A nanobody against a zinc ribbon protein

A binder must persuade a protein surface to give up its water. Nonpolar side chains make that trade readily, but a buried polar group needs a new hydrogen-bond partner. The site considered here, on a zinc ribbon domain-containing protein from Desulfobacterales, mixes both kinds of chemistry across strands, loops and a helix. Structures and outcomes alike are computed, not measured: each effect reflects how a predictive model rates the interface.

The target, possibly one domain of the protein: MEINFECKKCGSIFSSDVGIIKINEQTFRPDFEKPIICPECGIRTIDEVFLTELGQSQMTEATMDI

The starting nanobody: EVQLVESGGGLVQPGGSLRLSCAASGGIGEGEALGWFRQAPGKEREFVAAIQIIRDRTAYADSVKGRFTISADNSKNTAYLQMNSLKPEDTAVYYCAKWLYVNLDDWGQGTLVTVSS

Backbone model:
Amino acid sequence: MEINFECKKCGSIFSSDVGIIKINEQTFRPDFEKPIICPECGIRTIDEVFLTELGQSQMTEATMDI
Amino acid sequence: EVQLVESGGGLVQPGGSLRLSCAASGGIGEGEALGWFRQAPGKEREFVAAIQIIRDRTAYADSVKGRFTISADNSKNTAYLQMNSLKPEDTAVYYCAKWLYVNLDDWGQGTLVTVSS
Repeated sequence: MEINFECKKCGSIFSSDVGIIKINEQTFRPDFEKPIICPECGIRTIDEVFLTELGQSQMTEATMDI
Repeated sequence: EVQLVESGGGLVQPGGSLRLSCAASGGIGEGEALGWFRQAPGKEREFVAAIQIIRDRTAYADSVKGRFTISADNSKNTAYLQMNSLKPEDTAVYYCAKWLYVNLDDWGQGTLVTVSS
């Protein structure tokens, strides 16, 4: 699943394939199968990025059934 | 800008109860969660409880299940944390937070809860 992010470190807006997406039932935050990869900074955790407006729509579509 | 207004907290004896409130200005959308994290001195911030108001779902950390209850009033954009059977290990600063999936950037000011004899 391609998700659109903004890197908190460098501000780059990018898409990353995160694989299968699950919502952690204890935190209501996503668990990604694959790492988020900023083209400038490398691997980012979910605390090191923002979802863009496109990314929020992509997440909503990917998780509607959960 | 911070849009979460917390209230409640204080000093209580073991076995006592407290109720925390968190009012979110600007509303709560589908998929958004409102909840609490806590941080005791010298420890990392840990999850306590959350509610997705629109989806009517709740979650609790194992350490508080059965003692804490999270609820919400969507007409007031407010979540409430009822804390019963309080223990000294519940002593912490409790932070309200609002998030949408990845974006966990809205935090309250923190409310001190002290459970002591």

Numbering runs sequentially along each chain, with no antibody scheme. At the start, the nanobody's CDR2 loop, helped by CDR1 and the framework, gathers around target Q26, T27 and F28. CDR3 lies along target R29 and reaches a nonpolar patch around L51. Each step makes one or more replacements in the template, the best design so far, and is compared with it.

Step 1 is R57F in CDR2, where the arginine rests against target F28 and hydrogen bonds to the backbone of target I66. Computed binding goes down, and the variant cannot be placed reliably, so R57 stays. Phenylalanine might suit an aromatic neighbor, but it has neither arginine's charge nor its hydrogen-bond donors, which may matter here.

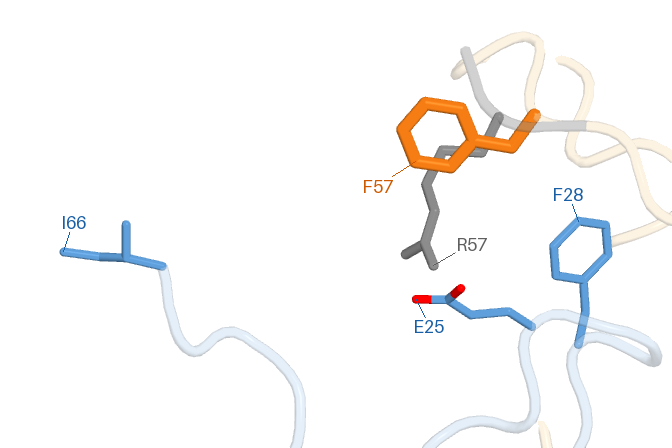
R57F near target E25, F28 and I66, with the old side chain gray, the new one orange and target residues blue. These views use one predicted model apiece and draw its polar contacts as dashes; the text counts only contacts that most of the models share.

Step 2 combines R57D with W99F and L100E in CDR3. Besides the R57 contacts, this involves W99, which bonds to the backbone of target T27 and lies against T27 and R29, and L100, which touches target Q56. The variant ranks far lower and is dropped. Its binding geometry is uncertain. The added negative charge may be unwelcome on an acidic target, or the smaller ring may fit poorly, but these effects cannot be separated.

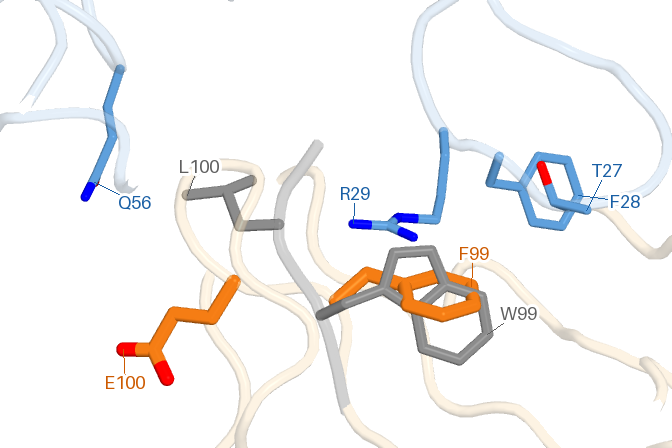
W99F and L100E, laid onto the template's pose, near target T27, F28, R29 and Q56.

Step 3 makes A50Y in CDR2, and Y101T and N103S in CDR3. A50 touches target F28. Y101 covers target L51, M59 and T60, bonding to T60 and, through its own backbone, to R29. N103 meets target F50 and L51 and bonds to the L51 backbone. The set is predicted to be harmful and is not kept. With no dependable model of the complex, crowding at position 50 and lost reach in CDR3 are both plausible.

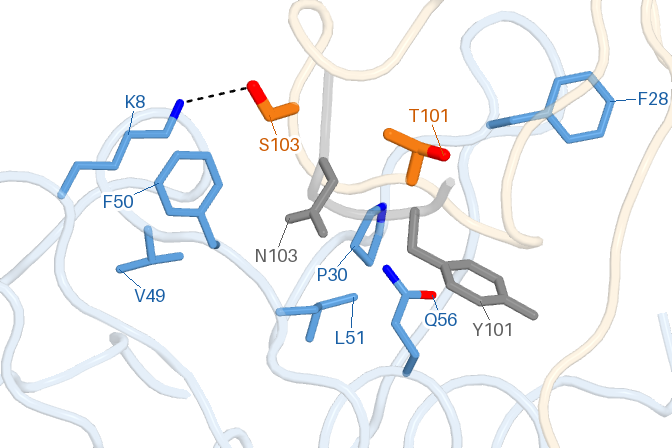
Y101T and N103S with target residues including P30, F50, L51 and Q56.

Step 4 brings together R57S, L100I and N103R, at positions that contact target F28 and I66, Q56, and F50 and L51, respectively. This design is expected to be a weaker binder, so the template stands. No clear docking emerges, and no individual replacement can be blamed from this comparison.

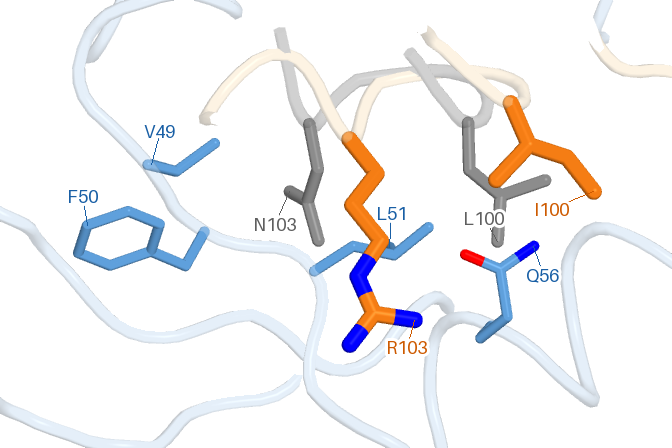
N103R and L100I beside target V49, F50, L51 and Q56.

Step 5 is L104I, at a CDR3 leucine that leans on target R29. It is predicted to be harmless, ranking about the same, and is not adopted. Isoleucine also meets R29, presumably offering similar nonpolar surface. Elsewhere, binder L100 loses target Q56, binder V102 loses target V49, and the salt bridge from binder D105 to target K8 disappears. Those contacts may contribute little.

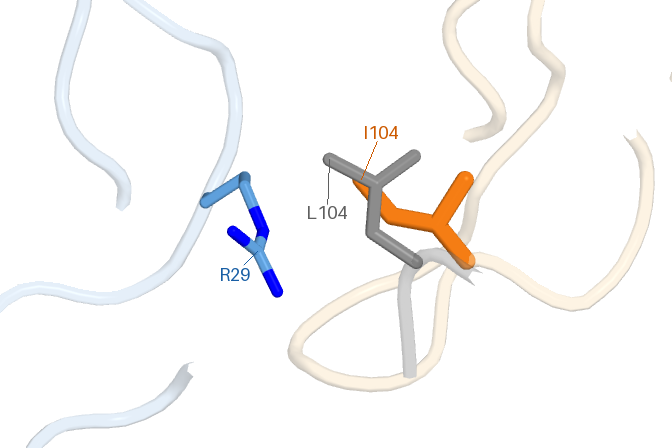
L104I next to target R29.

Step 6 tests N103R alone, replacing the asparagine that touches target F50 and L51 and bonds to the L51 backbone. The variant ranks lower, has no trustworthy placement and is set aside. A short amide can probably meet that backbone at a distance that a long, charged arginine cannot comfortably match. This replacement may also explain some of the decline in step 4.

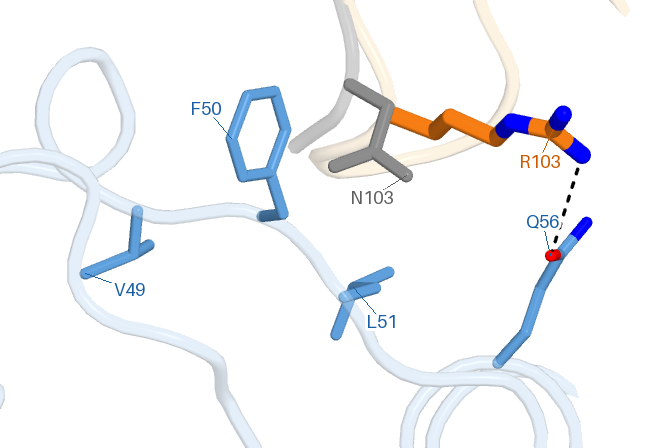
N103R beside target V49, F50, L51 and Q56.

Step 7 combines G31R in CDR1 with Q52M and R55E in CDR2. Q52 lies against target F28, while G31 and R55 have no consistent partner. Computed binding goes up, and all three enter the template. R31 now bonds to the side chain of target T63 and the backbones of T63 and M64. M52 keeps the F28 contact with a less polar side chain, and E55 makes no steady contact. Both the new bonds and the more nonpolar cover for F28 could help, but neither is tested alone.

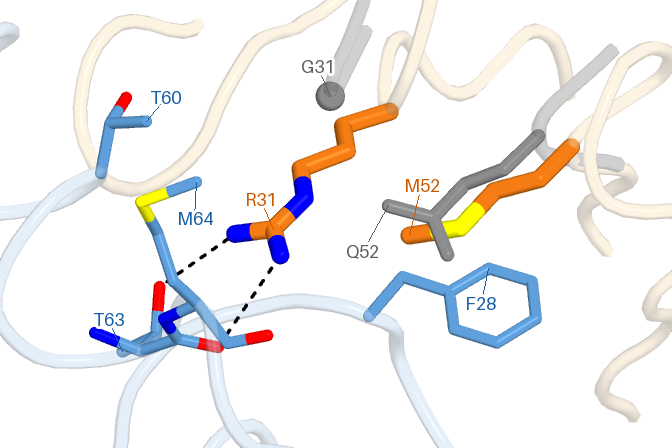
G31R and Q52M with target F28, T60, T63 and M64.

Step 8 is A59S, at a CDR2 alanine touching target Q26 and F28. The design is expected to be a much stronger binder and becomes the template. Serine keeps those contacts and adds a hydrogen bond to the Q26 backbone. The backbones of binder Y60 and Y101 also gain bonds to target Q26 and R29, respectively, while binder W99 loses one to the target F28 backbone. The hydroxyl probably satisfies a polar group in a tight space and helps seat the surrounding residues.

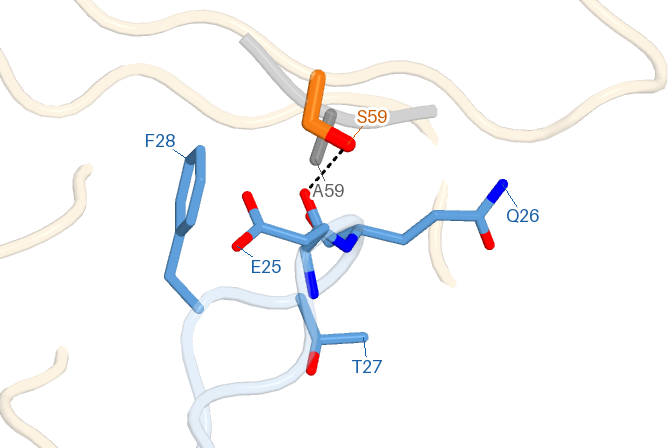
A59S beside target E25, Q26, T27 and F28.

Step 9 makes I51M, S59Y and L104E. I51, in CDR2, only grazes target F28, S59 holds the target Q26 backbone, and L104 rests on target R29. Computed binding falls sharply, and the variant is discarded with its position on the target unresolved. Tyrosine retains a hydroxyl but carries it much farther out, so it is unlikely to reproduce serine's bond. The other replacements may contribute too.

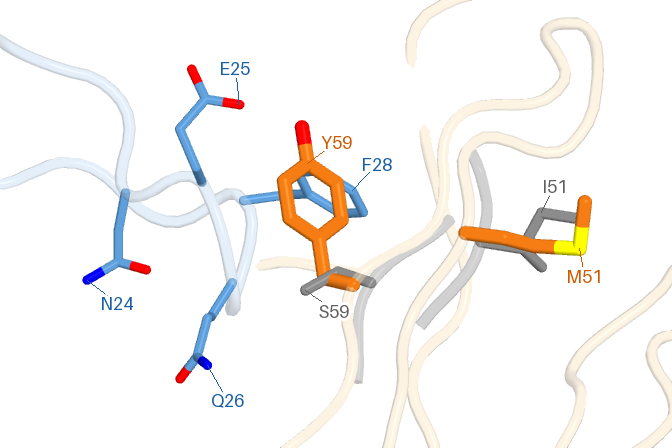
S59Y and I51M, laid onto the template's pose, near target N24, E25, Q26 and F28.

Step 10 is E32D, shortening a CDR1 residue that has no regular contact with the target. The replacement is predicted to be harmful, and E32 remains. Aspartate finds no partner either, although a bond from binder D62 to target Q26 is lost. The local contacts do not explain the result; an effect on loop shape is possible.

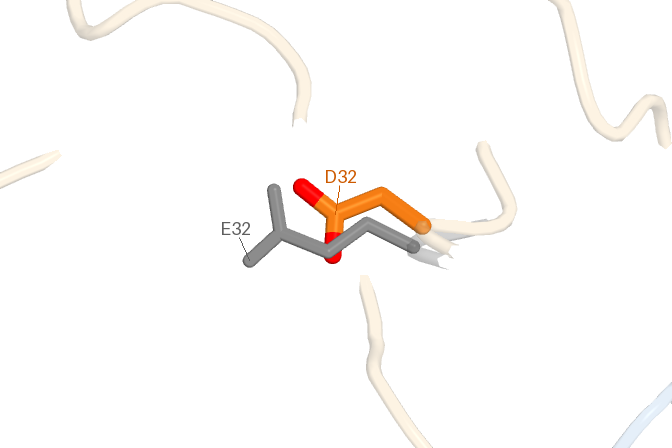
E32D, with no target residue close enough to be drawn.

Step 11 applies R31G, M52Q and S59A, leaving E55 as the only difference from the start. R31 engages target T63 and M64, M52 touches target F28, and S59 meets F28 and bonds to target Q26. The variant ranks far lower and cannot be docked with confidence, so the template is unchanged. Evidently E55 alone does not sustain the predicted gains.

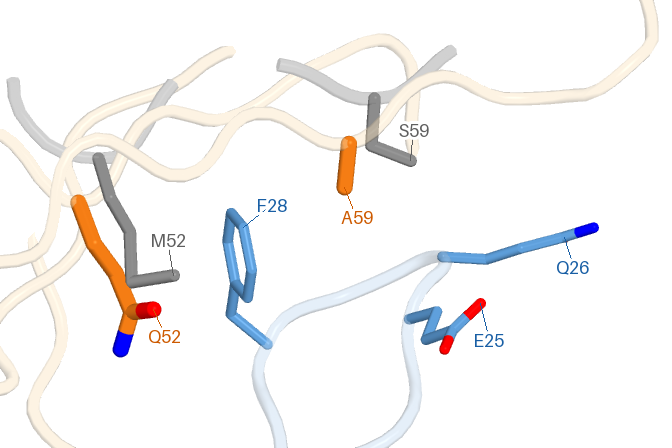
S59A and M52Q near target E25, Q26 and F28.

Step 12 combines I51F, R57K and N103R. I51 brushes target F28, R57 in this template touches F28 and forms a salt bridge with target E25, and N103 sits at target F50 and L51. A much weaker binder is expected, and none of these is carried forward. The model offers no reliable arrangement to inspect. Since N103R is unfavorable alone, the result says little about whether lysine can stand in for arginine.

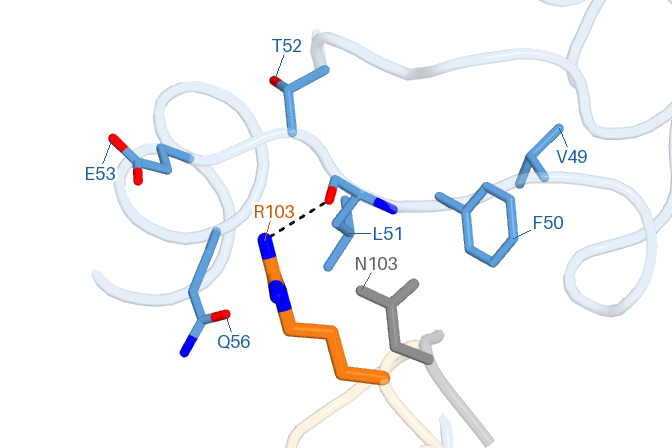
N103R with target residues including F50, L51, E53 and Q56.

Step 13 is A33V, at a CDR1 alanine in contact with target F28. It is predicted to be helpful, and V33 joins the template. Valine touches the same ring and gains no new partner. Its extra methyl groups probably fill the space beside F28 more completely, improving an existing contact.

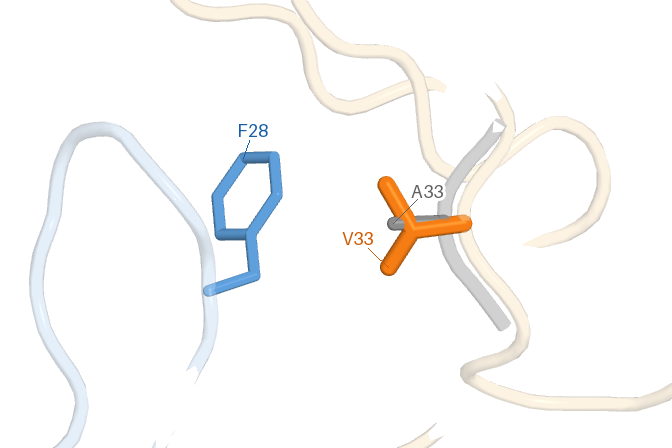
A33V against target F28.

Step 14 makes S59A alone, removing the hydroxyl that bonds to the target Q26 backbone. Computed binding goes down steeply, so serine is retained. Alanine still touches Q26 and F28 but cannot make that bond. Binder W99 stops resting on target T27, and binder Y101 loses its backbone bond to target R29 while gaining contact with Q56. As the reverse of step 8, this supports the idea that the hydroxyl steadies the wider interface.

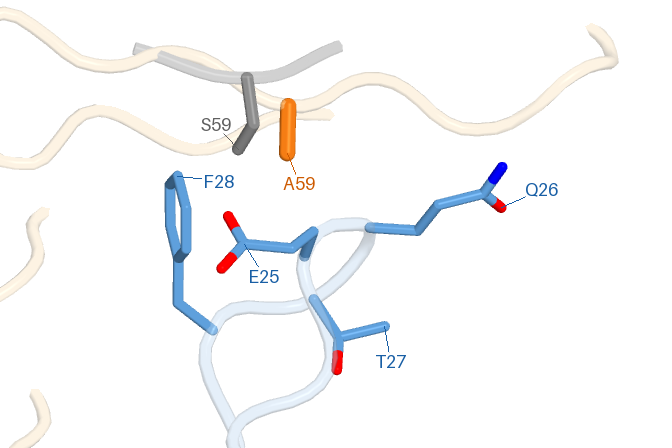
S59A beside target E25, Q26, T27 and F28.

Step 15 is S59L, again replacing the serine that meets target Q26 and F28. The variant ranks much lower, with no convincing bound geometry, and is dropped. Leucine adds bulk and has no side-chain donor. Alongside the alanine and tyrosine variants, this suggests that the position needs a hydroxyl close to the main chain.

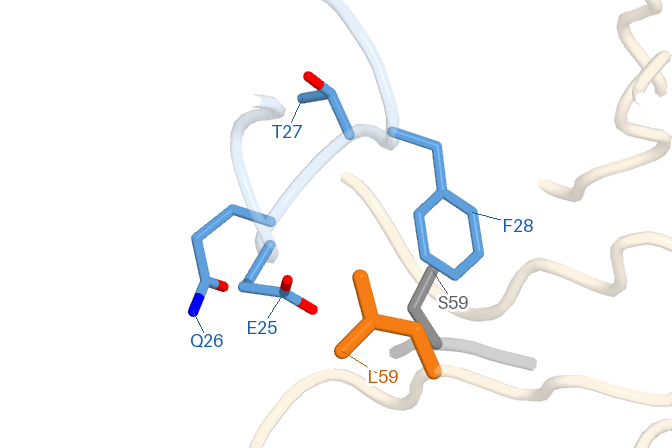
S59L near target E25, Q26, T27 and F28.

Step 16 makes W99Y, Y101F and N103M in CDR3. The old residues bond to the target's T27 backbone, R29 and T60, and L51 backbone, respectively. The combination is predicted to be very harmful and is not kept. Y99 preserves the T27 bond and touches target F28 and R29. F101 spreads over target I23, P30, L51, M59, T60 and T63 but makes neither of tyrosine's bonds. M103 only skims target K8, R29, D47 and F50.

The neighbors shift as well. Binder V102 gains target F50 but loses P30, F32 and its backbone bond to R29, and binder D106 pairs with target K8. The loop seems to slip out of register, and broader nonpolar contact apparently does not compensate.

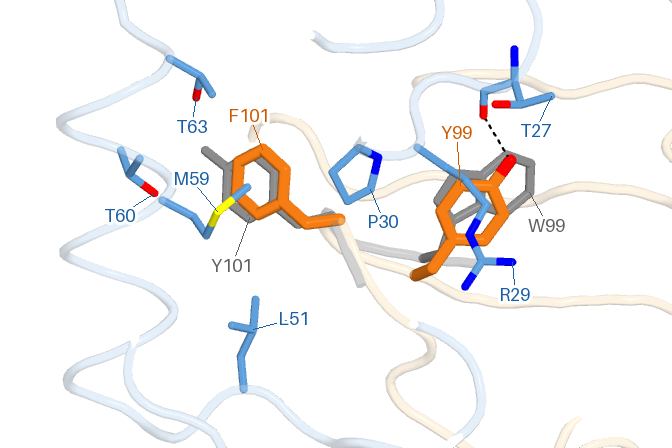
Y101F and W99Y with target residues including T27, R29, L51, M59 and T60.

Step 17 combines R57L, Y101F and L104Y. R57 touches target F28, Y101 bonds to target R29 and T60, and L104 lies against R29. The design is expected to be a weaker binder, and the template stays. L57 still meets F28, and Y104 adds a hydrogen bond to R29. F101 touches target L51, Q56, M59 and T60 but again lacks tyrosine's bonds. Binder V102 loses target F32, and binder D105 loses target K8 and F50. Y101F is a reasonable suspect here and in step 16, though it is never tested alone.

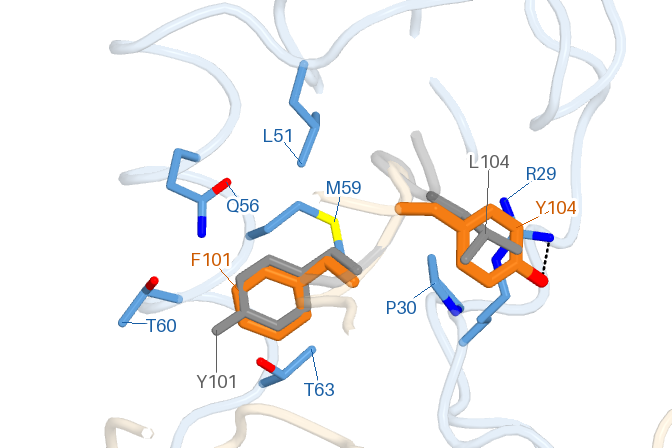
Y101F and L104Y with target residues including R29, L51, M59 and T60.

The best design overall is the template from step 13, carrying G31R, A33V, Q52M, R55E and A59S. It ranks far higher than the start, and its interface is predicted with confidence.

Its sequence: EVQLVESGGGLVQPGGSLRLSCAASGGIGEREVLGWFRQAPGKEREFVAAIMIIEDRTSYADSVKGRFTISADNSKNTAYLQMNSLKPEDTAVYYCAKWLYVNLDDWGQGTLVTVSS

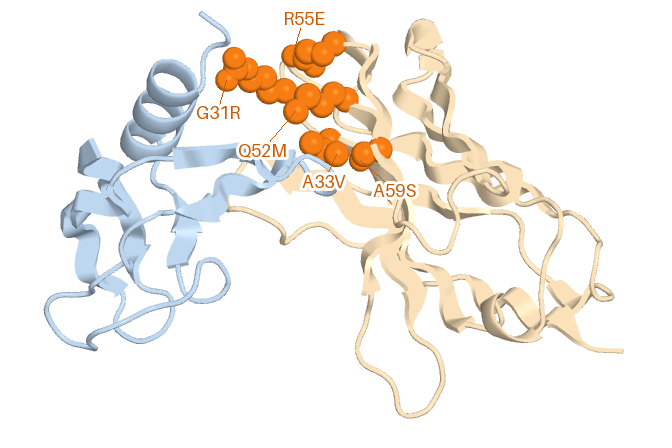
The final complex, with the target pale blue, the binder pale orange and the side chains that differ from the start as orange spheres.

The predictions favor a binder that encloses target F28 and hydrogen bonds to the backbone nearby. The clearest preference is for serine at binder position 59, small and able to bond to target Q26. Around F28, valine is preferred to alanine at binder position 33, alongside A50, M52 and R57. Binder R31 reaches target T63, although its benefit is seen only together with other replacements.

In CDR3, the favored design keeps aromatic W99 against target T27 and R29, and Y101 with its hydroxyl at target T60. Compact V102 fills the nonpolar patch of target P30, F32, I46, V49 and L51, and the short amide of N103 meets the L51 backbone. Binder position 104 accepts leucine or isoleucine. The predictions argue against alanine or bulky residues at binder position 59, arginine at 103, phenylalanine at 57 and aspartate at 32. More tentatively, they discourage trading the hydrogen bonds of CDR3 for extra nonpolar surface.